Side-chain changes in an antibody Fv directed at glutaredoxin 1

The binder covers a patch of glutaredoxin 1 from Pseudomonadota where a loop bearing lysine, aspartate, phenylalanine and cysteine runs into a helix that begins with proline and a second phenylalanine. A neighbouring strand and helix add a polar edge. All structures and binding outcomes described here come from building and evaluating computer models, and none has been measured.

Target sequence: MITVYTKDFCPFCVQAKKQLDTMGFEYKEINIEADAKTRNWLIEQGHRTMPQIYHNGKLLVEGGAQGLAKLTEDEIRTLTGEFDFDISMKL

Starting antibody Fv: VH: QVQLQESGGDLVKPGGSLRLSCAASGFSISDYGMNWVRQAPGKGLEWLSSIIIIFNMINYADSVKGRFTISRDNAKNSLYLQMNSLRAEDTAVYYCARAELTEDGVLVIDYWGQGTLVTVSS VL: QSALTQPPSASGSPGQSVTISCTGTSSDVEKLRYVSWYQQHPGKAPKLMIYEVSKRPSGVPDRFSGSKSGNTASLTVSGLQAEDEADYFCSSLATATTFVFGGGTKLTVL

In silico complex, binder last:
């Protein structure tokens, strides 16, 4: 399950969700404005900006929405395990 | 220095068309949110439209949707507003305005042009 | 269209403080989260004075301050000077990428 961590009034969050919607990926959105525990957890992971995109509790891509924008649909499928590849082989 | 210069304001009849231009200097419009905002005589400001190139986003206020079209030419560093089916209530000074992302990742309009007057009258 | 309500006028004497309010409806509380204030002298472009409720851009005097309480944002101008006489507009994000403005307040320095 892809999780997109968002905040209110975030143009990059809108961009990331639009990309995943257009490519046909399902995702869970967690808005940190109402979830202090999740916000603190993201800070502990070293994150200071939104969005952050995770898959099954692990960071899917560095660089948030801009990093996600560099990925093709097939690259995202590879990273989420929809192809039978080791995630470390993301060339 | 950031500068924005609007042009193309004129007197037009209801139902007419007009195209506004905004020449930008001191920054690349490709890196910012570019906006049109108008101010009717003696009234407040009304946001009309934005184009935000890096997000591939164009937005319109309901009052102008379907009649106005925002566009840009990156090579000329210029923003445009095509206005069709003009009405008397479109009479206003039209401003070009730049929006930047703050450190918190939200948009703020930080620079404005001097405006160009559009008058729609019989 | 104004989703933000401002008093049409405000006044004060030189050296005094004046506060200009900007109020949304209860359904518009999110629209007040990132409030900006603009000063507009007659015949001039608006100038950004305050953003994100209380932050001042470089070059704006610290006698201009912003705050928010509940559904109301405020611009306070302390130590009023003659050049502070202008129209003041509040603005907020309506969405991540769209804006709304208040109707404006004409500040007179008596």

Residues are numbered sequentially along each chain, not by an antibody convention. Binder residues are marked heavy or light, and all others belong to the target. At the start, heavy Phe55, Met57, Leu101 and Leu107 cover the target helix between Pro11 and Gln15, while heavy Val106 and light Glu30, Tyr34, Leu93 and Ala96 gather around target Phe9. Light Arg33 forms a salt bridge with target Glu33. Each variant is made from the running best, initially this design, and compared with it.

Leucine in place of light Thr97, in CDR-L3, is predicted to be helpful and becomes part of the running best. Both side chains rest against target Pro11. Since the partner is the same, the gain probably comes from a longer, wholly nonpolar side chain fitting the proline ring more closely.

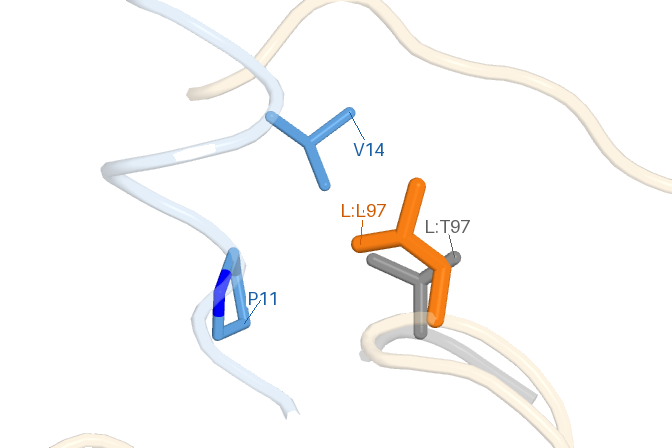
Light Thr97 (gray) and its leucine replacement (orange), with target Pro11 and Val14 (blue). Here and below, any dashes link polar atoms that lie close in one sampled model; the text follows the consensus of the predictions, so the two can differ.

A variant with lysine in place of light Arg33 and arginine in place of light Tyr34, both in CDR-L1, is predicted to bind worse. In the running best, light Arg33 now pairs with target Asp8, whereas the lysine only grazes Glu33. The new arginine also gives up most of the tyrosine's contact with Phe9. Either loss could be responsible, and neither change is kept.

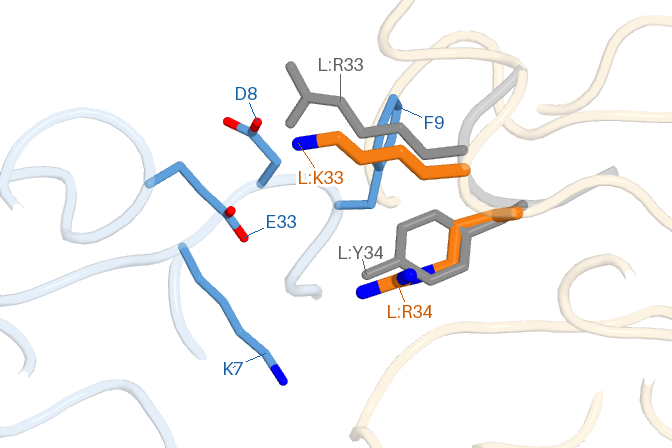
Lysine for light Arg33 and arginine for light Tyr34, with target Lys7, Asp8, Phe9 and Glu33.

Valine in place of light Leu97 is predicted to be harmful, so leucine stays. Valine still meets target Pro11, but it is short and branched near the backbone, like the original threonine. Leucine's advantage over both suggests that reach or shape matters here, beyond hydrophobicity alone.

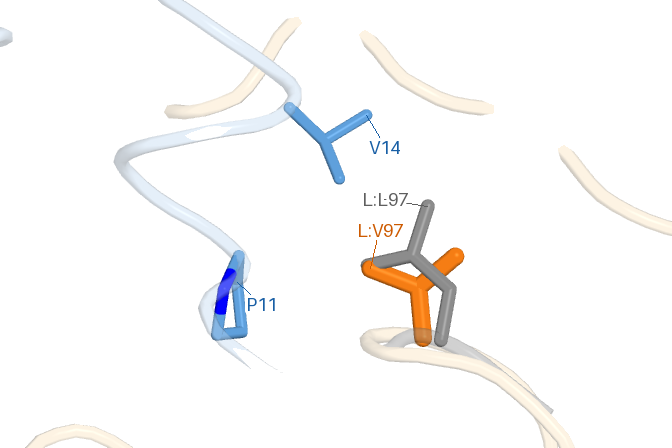
Valine for light Leu97, with target Pro11 and Val14.

With isoleucine in place of heavy Met57, in CDR-H2, and tyrosine in place of light Arg33, the Fv is predicted to bind worse, and the pair is dropped. Methionine lies along target Val14, Gln15 and Lys18, of which isoleucine keeps only Lys18. The tyrosine trades the Asp8 salt bridge for contact with Phe9, and light Leu97 picks up Val14. The new packing apparently fails to cover the losses, though the cost cannot be divided between the changes.

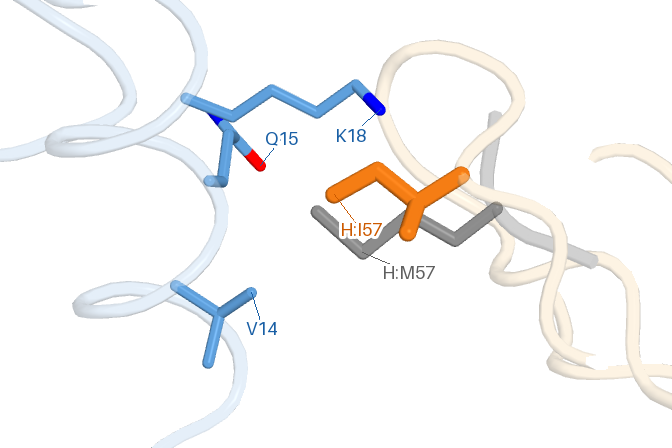
Isoleucine for heavy Met57, with target Val14, Gln15 and Lys18.

Phenylalanine in place of light Leu93, in CDR-L3, is predicted to be very harmful and is not kept. Leucine sits against target Phe9, but the variant cannot be placed reliably on the target, so its contacts are unknown. A rigid aromatic ring may be too bulky for a space that several binder side chains already share.

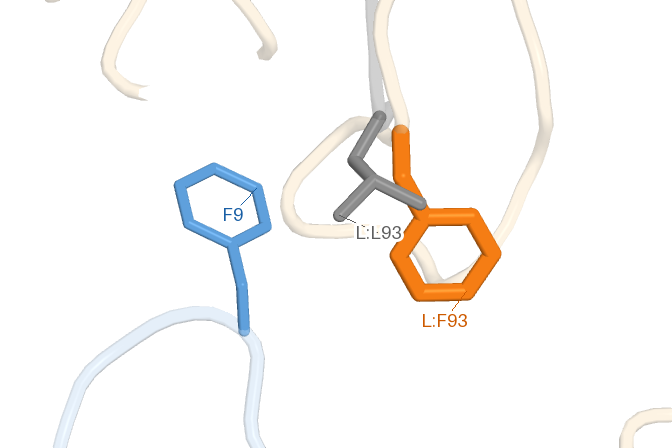
Phenylalanine for light Leu93, laid onto the earlier design's pose, with target Phe9.

Proline in place of light Thr95, in the same loop, is predicted to make binding far worse. The threonine, which is retained, only brushes target Phe9, and the variant has no trustworthy bound arrangement. So marginal a contact does not explain the result, but proline restricts the backbone and removes a hydroxyl, and either could disturb the loop.

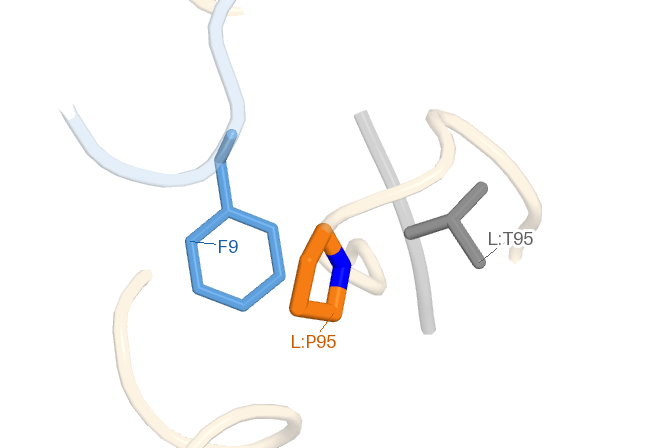
Proline for light Thr95, laid onto the earlier design's pose, with target Phe9.

Arginine in place of light Lys31, together with proline in place of light Leu93, is predicted to be helpful, and both changes enter the running best. The arginine lies against target Phe9, which lysine hardly reached, and the proline preserves leucine's contact with that ring. A flat guanidinium group and a proline ring can each suit an aromatic face, but their contributions are not separated here. Elsewhere, light Tyr34 gains a hydrogen bond to target Lys7, and light Glu30 comes close to the similarly charged target Glu33.

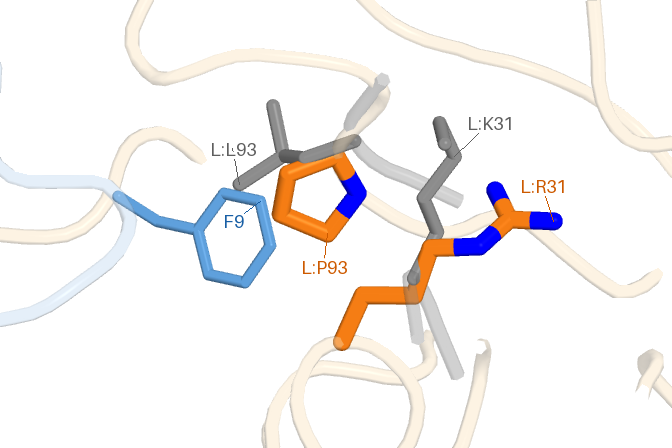
Arginine for light Lys31 and proline for light Leu93, with target Phe9.

Aspartate in place of heavy Gly105, in CDR-H3, is predicted to be harmless but brings no clear gain, so glycine remains. Glycine skims target Phe9, Cys10 and Pro11, while aspartate leans on Phe12. Any benefit of that contact may be offset by putting a carboxylate beside a nonpolar ring.

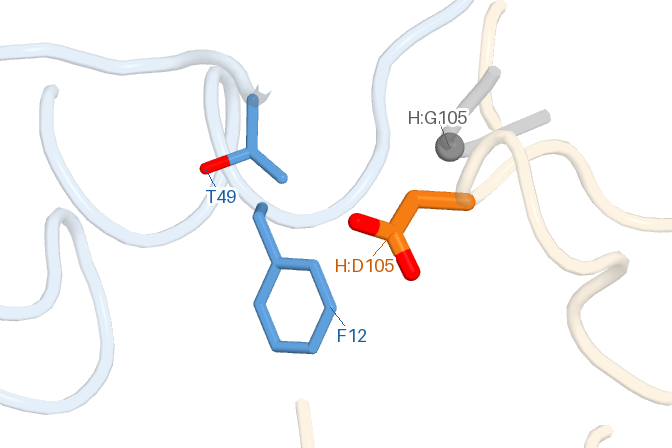
Aspartate for heavy Gly105, with target Phe12 and Thr49.

The variant with phenylalanine in place of light Tyr34 is predicted to bind worse and is set aside. The ring still meets target Phe9, but without a hydroxyl it cannot hydrogen-bond to Lys7. Heavy Val106 also loses Phe9, while heavy Met57 gains Lys18. The missing hydrogen bond is the simplest explanation, although the altered packing may contribute.

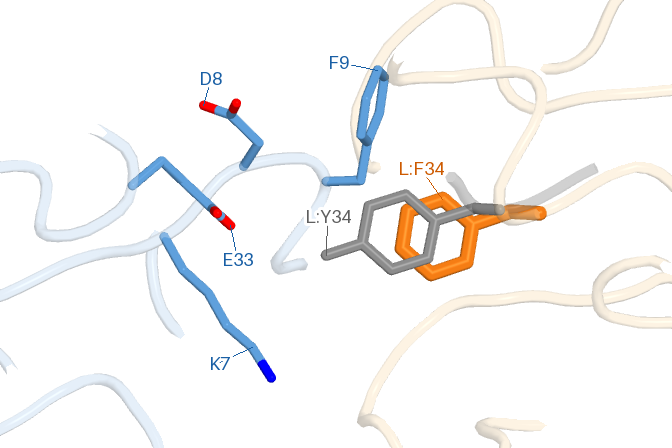
Phenylalanine for light Tyr34, with target Lys7, Asp8, Phe9 and Glu33.

Arginine in place of light Pro93 is predicted to be very harmful, and proline is kept. Both residues contact target Phe9, so the contacts alone do not account for the drop. Taken with the earlier phenylalanine, the result suggests a site that accommodates modest aliphatic side chains but not larger ones, with burial of a charge a possible further cost.

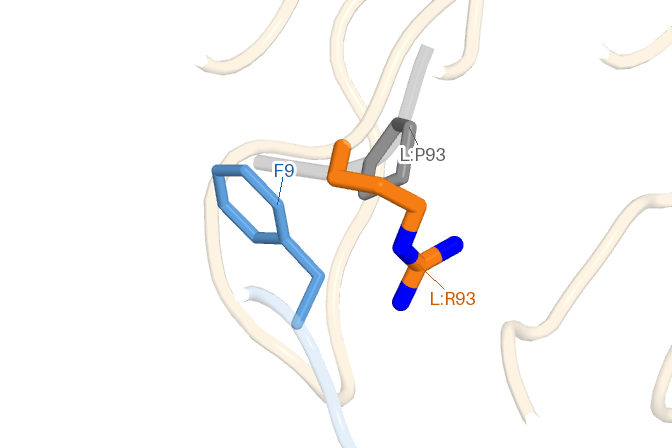
Arginine for light Pro93, with target Phe9.

With tyrosine in place of light Arg31, predicted binding is worse, and the running best stands. Tyrosine maintains the contact with target Phe9, and light Glu30 is no longer close to target Glu33, neither of which explains a loss. One possibility is that a positive charge is useful near the target's acidic residues.

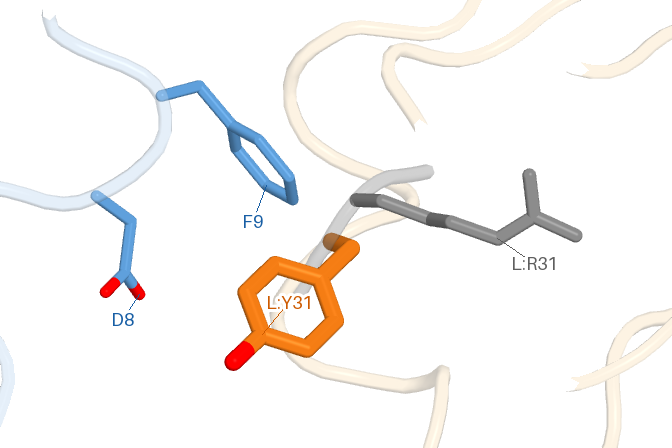
Tyrosine for light Arg31, with target Asp8 and Phe9.

Tryptophan in place of light Tyr34 is predicted to be harmful and is discarded. As with phenylalanine, contact with target Phe9 survives, the Lys7 hydrogen bond disappears, and heavy Val106 leaves Phe9 as heavy Met57 reaches Lys18. Separating light Glu30 from the like charge of target Asp8 does not compensate. An aromatic ring alone therefore seems insufficient here.

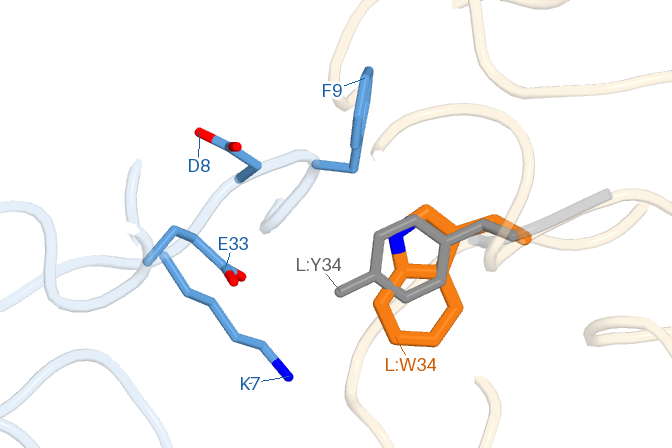
Tryptophan for light Tyr34, with target Lys7, Asp8, Phe9 and Glu33.

Arginine in place of light Glu30, in CDR-L1, gives a variant that is predicted to bind better and becomes the running best. The glutamate sits near two negative charges, target Asp8 and Glu33. Arginine instead forms a salt bridge with Asp8 and rests against Glu33, so reversing the charge most likely turns repulsion into attraction.

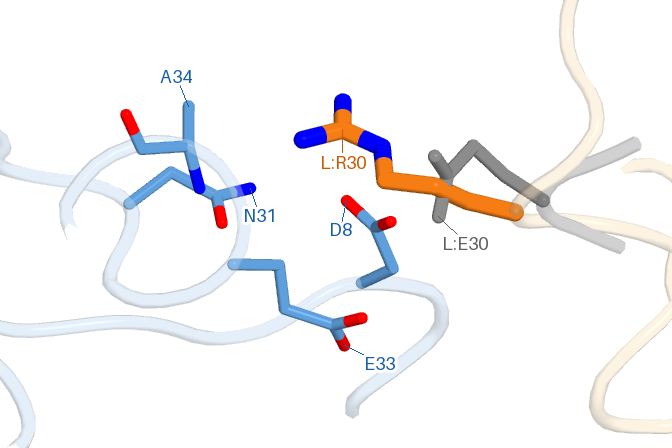
Arginine for light Glu30, with target Asp8, Asn31, Glu33 and Ala34.

Valine in place of heavy Ile54, in CDR-H2, is predicted to be harmless, with no advantage that would carry it forward. Each residue makes only glancing contact with target Gln15. Shortening so peripheral a side chain by one carbon presumably leaves the interface much as it is.

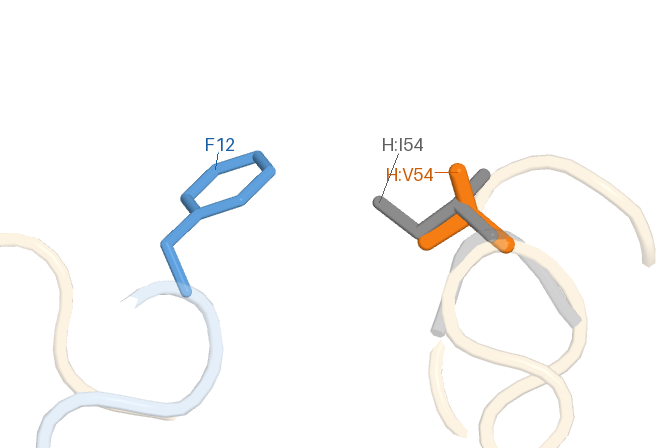
Valine for heavy Ile54, with target Phe12.

Glutamate in place of light Ala96, in CDR-L3, is predicted to be harmful, so alanine stays. Alanine nestles against target Phe9, Cys10 and Pro11, whereas glutamate keeps Phe9 and Cys10 but exchanges Pro11 for Val14. A long, charged side chain probably suits this largely nonpolar spot poorly, since it finds no positive partner there.

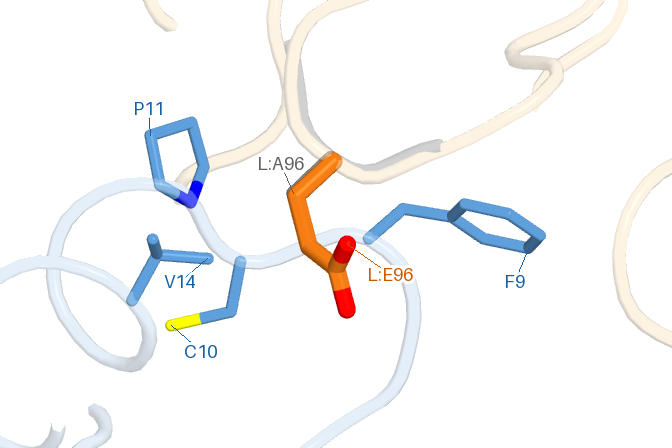
Glutamate for light Ala96, with target Phe9, Cys10, Pro11 and Val14.

A variant carrying serine in place of heavy Phe55 and lysine in place of light Tyr34 is predicted to bind far worse and is not kept. The phenylalanine, in CDR-H2, spans target Pro11, Phe12 and Gln15, but serine reaches only Gln15. The lysine loses the hydrogen bond to target Lys7 and scarcely meets Phe9. Heavy Ile54 gains contact with Phe12 and Gln15, apparently too little to replace two aromatic rings, whose separate contributions remain unresolved.

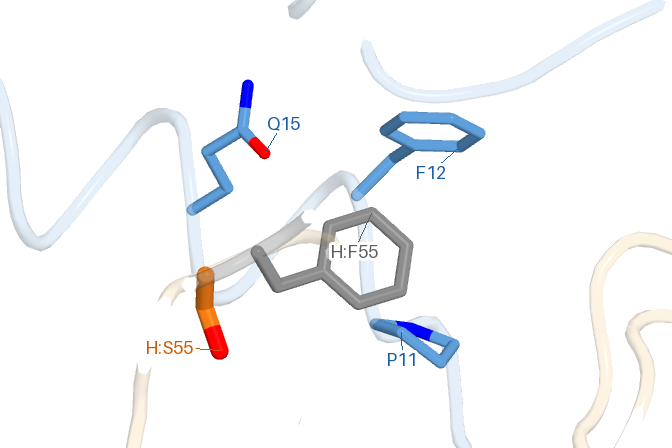
Serine for heavy Phe55, with target Pro11, Phe12 and Gln15.

Leucine in place of light Thr95 is predicted to be very harmful, and threonine remains. Both lie at the very edge of contact with target Phe9, which leaves the result unexplained. Since proline and leucine are both costly here, threonine's small, polar side chain may support the shape of CDR-L3.

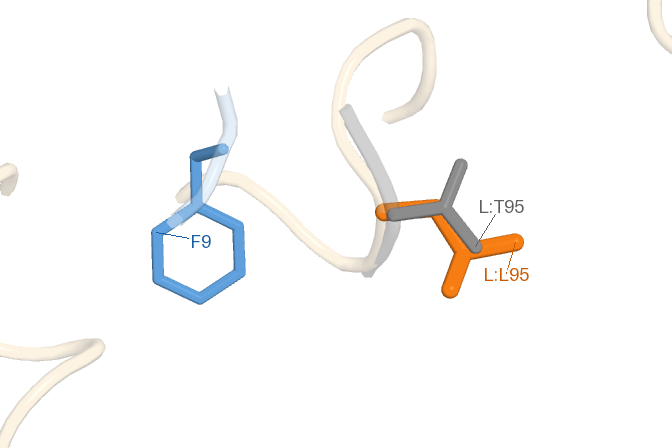
Leucine for light Thr95, with target Phe9.

With aspartate in place of heavy Leu107, in CDR-H3, the Fv is predicted to bind far worse, and the change is dropped. Leucine lies against target Pro11, while the variant's placement is too uncertain for contacts to be assigned. A plausible cause is the loss of nonpolar packing, combined with the cost of stripping water from a carboxylate.

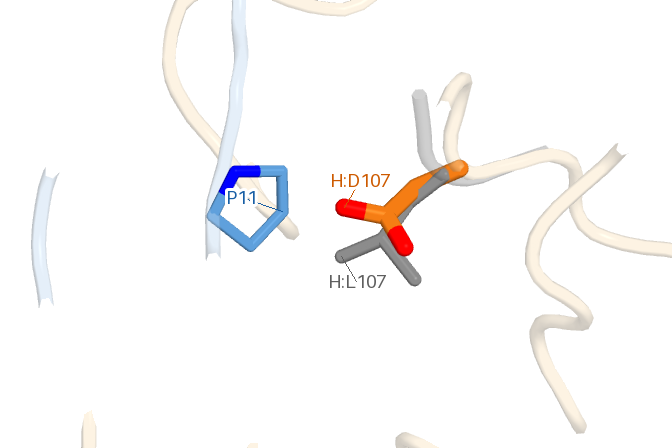
Aspartate for heavy Leu107, laid onto the earlier design's pose, with target Pro11.

The best design overall carries light Arg30, Arg31, Pro93 and Leu97, with the heavy chain unchanged. It is predicted to bind far better than the starting Fv, and its interface is modelled with confidence.

Final design: VH: QVQLQESGGDLVKPGGSLRLSCAASGFSISDYGMNWVRQAPGKGLEWLSSIIIIFNMINYADSVKGRFTISRDNAKNSLYLQMNSLRAEDTAVYYCARAELTEDGVLVIDYWGQGTLVTVSS VL: QSALTQPPSASGSPGQSVTISCTGTSSDVRRLRYVSWYQQHPGKAPKLMIYEVSKRPSGVPDRFSGSKSGNTASLTVSGLQAEDEADYFCSSPATALTFVFGGGTKLTVL

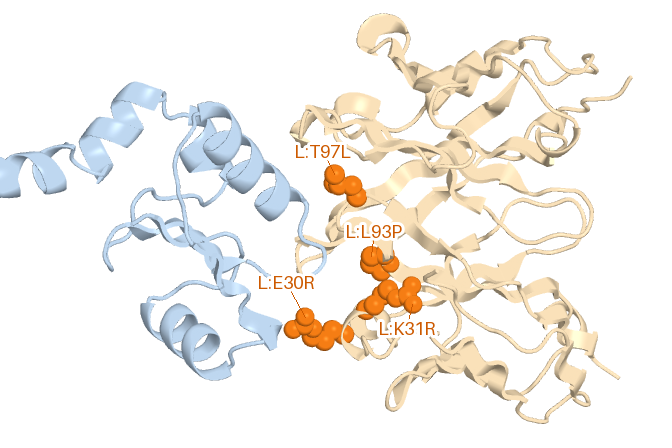
The whole final complex, with the target in pale blue, the binder in pale orange and side chains that differ from the start as orange spheres.

The predictions favor a binder that encloses target Phe9 and Pro11 with closely fitted side chains. Around Phe9, that means a compact nonpolar residue at light 93, alanine rather than glutamate at light 96, arginine rather than tyrosine at light 31, and tyrosine at light 34, which also hydrogen-bonds to target Lys7. Around Pro11, leucine is preferred at light 97 and heavy 107. Heavy Phe55 and Met57 extend the nonpolar cover along the helix, although each is tested only alongside another change. Heavy Leu101 and Val106 add packing and heavy Asp104 a backbone hydrogen bond to target Lys7, but these positions are untested.

At the acidic edge, the predictions favor positive charge, with light Arg30 pairing with target Asp8 and light Arg33 with target Glu33. They argue against acidic residues at light 30, light 96 and heavy 107, large side chains at light 93, and short ones at light 97. They also discourage replacing light Tyr34, even with another aromatic residue, or light Thr95, despite how little of the target that threonine touches.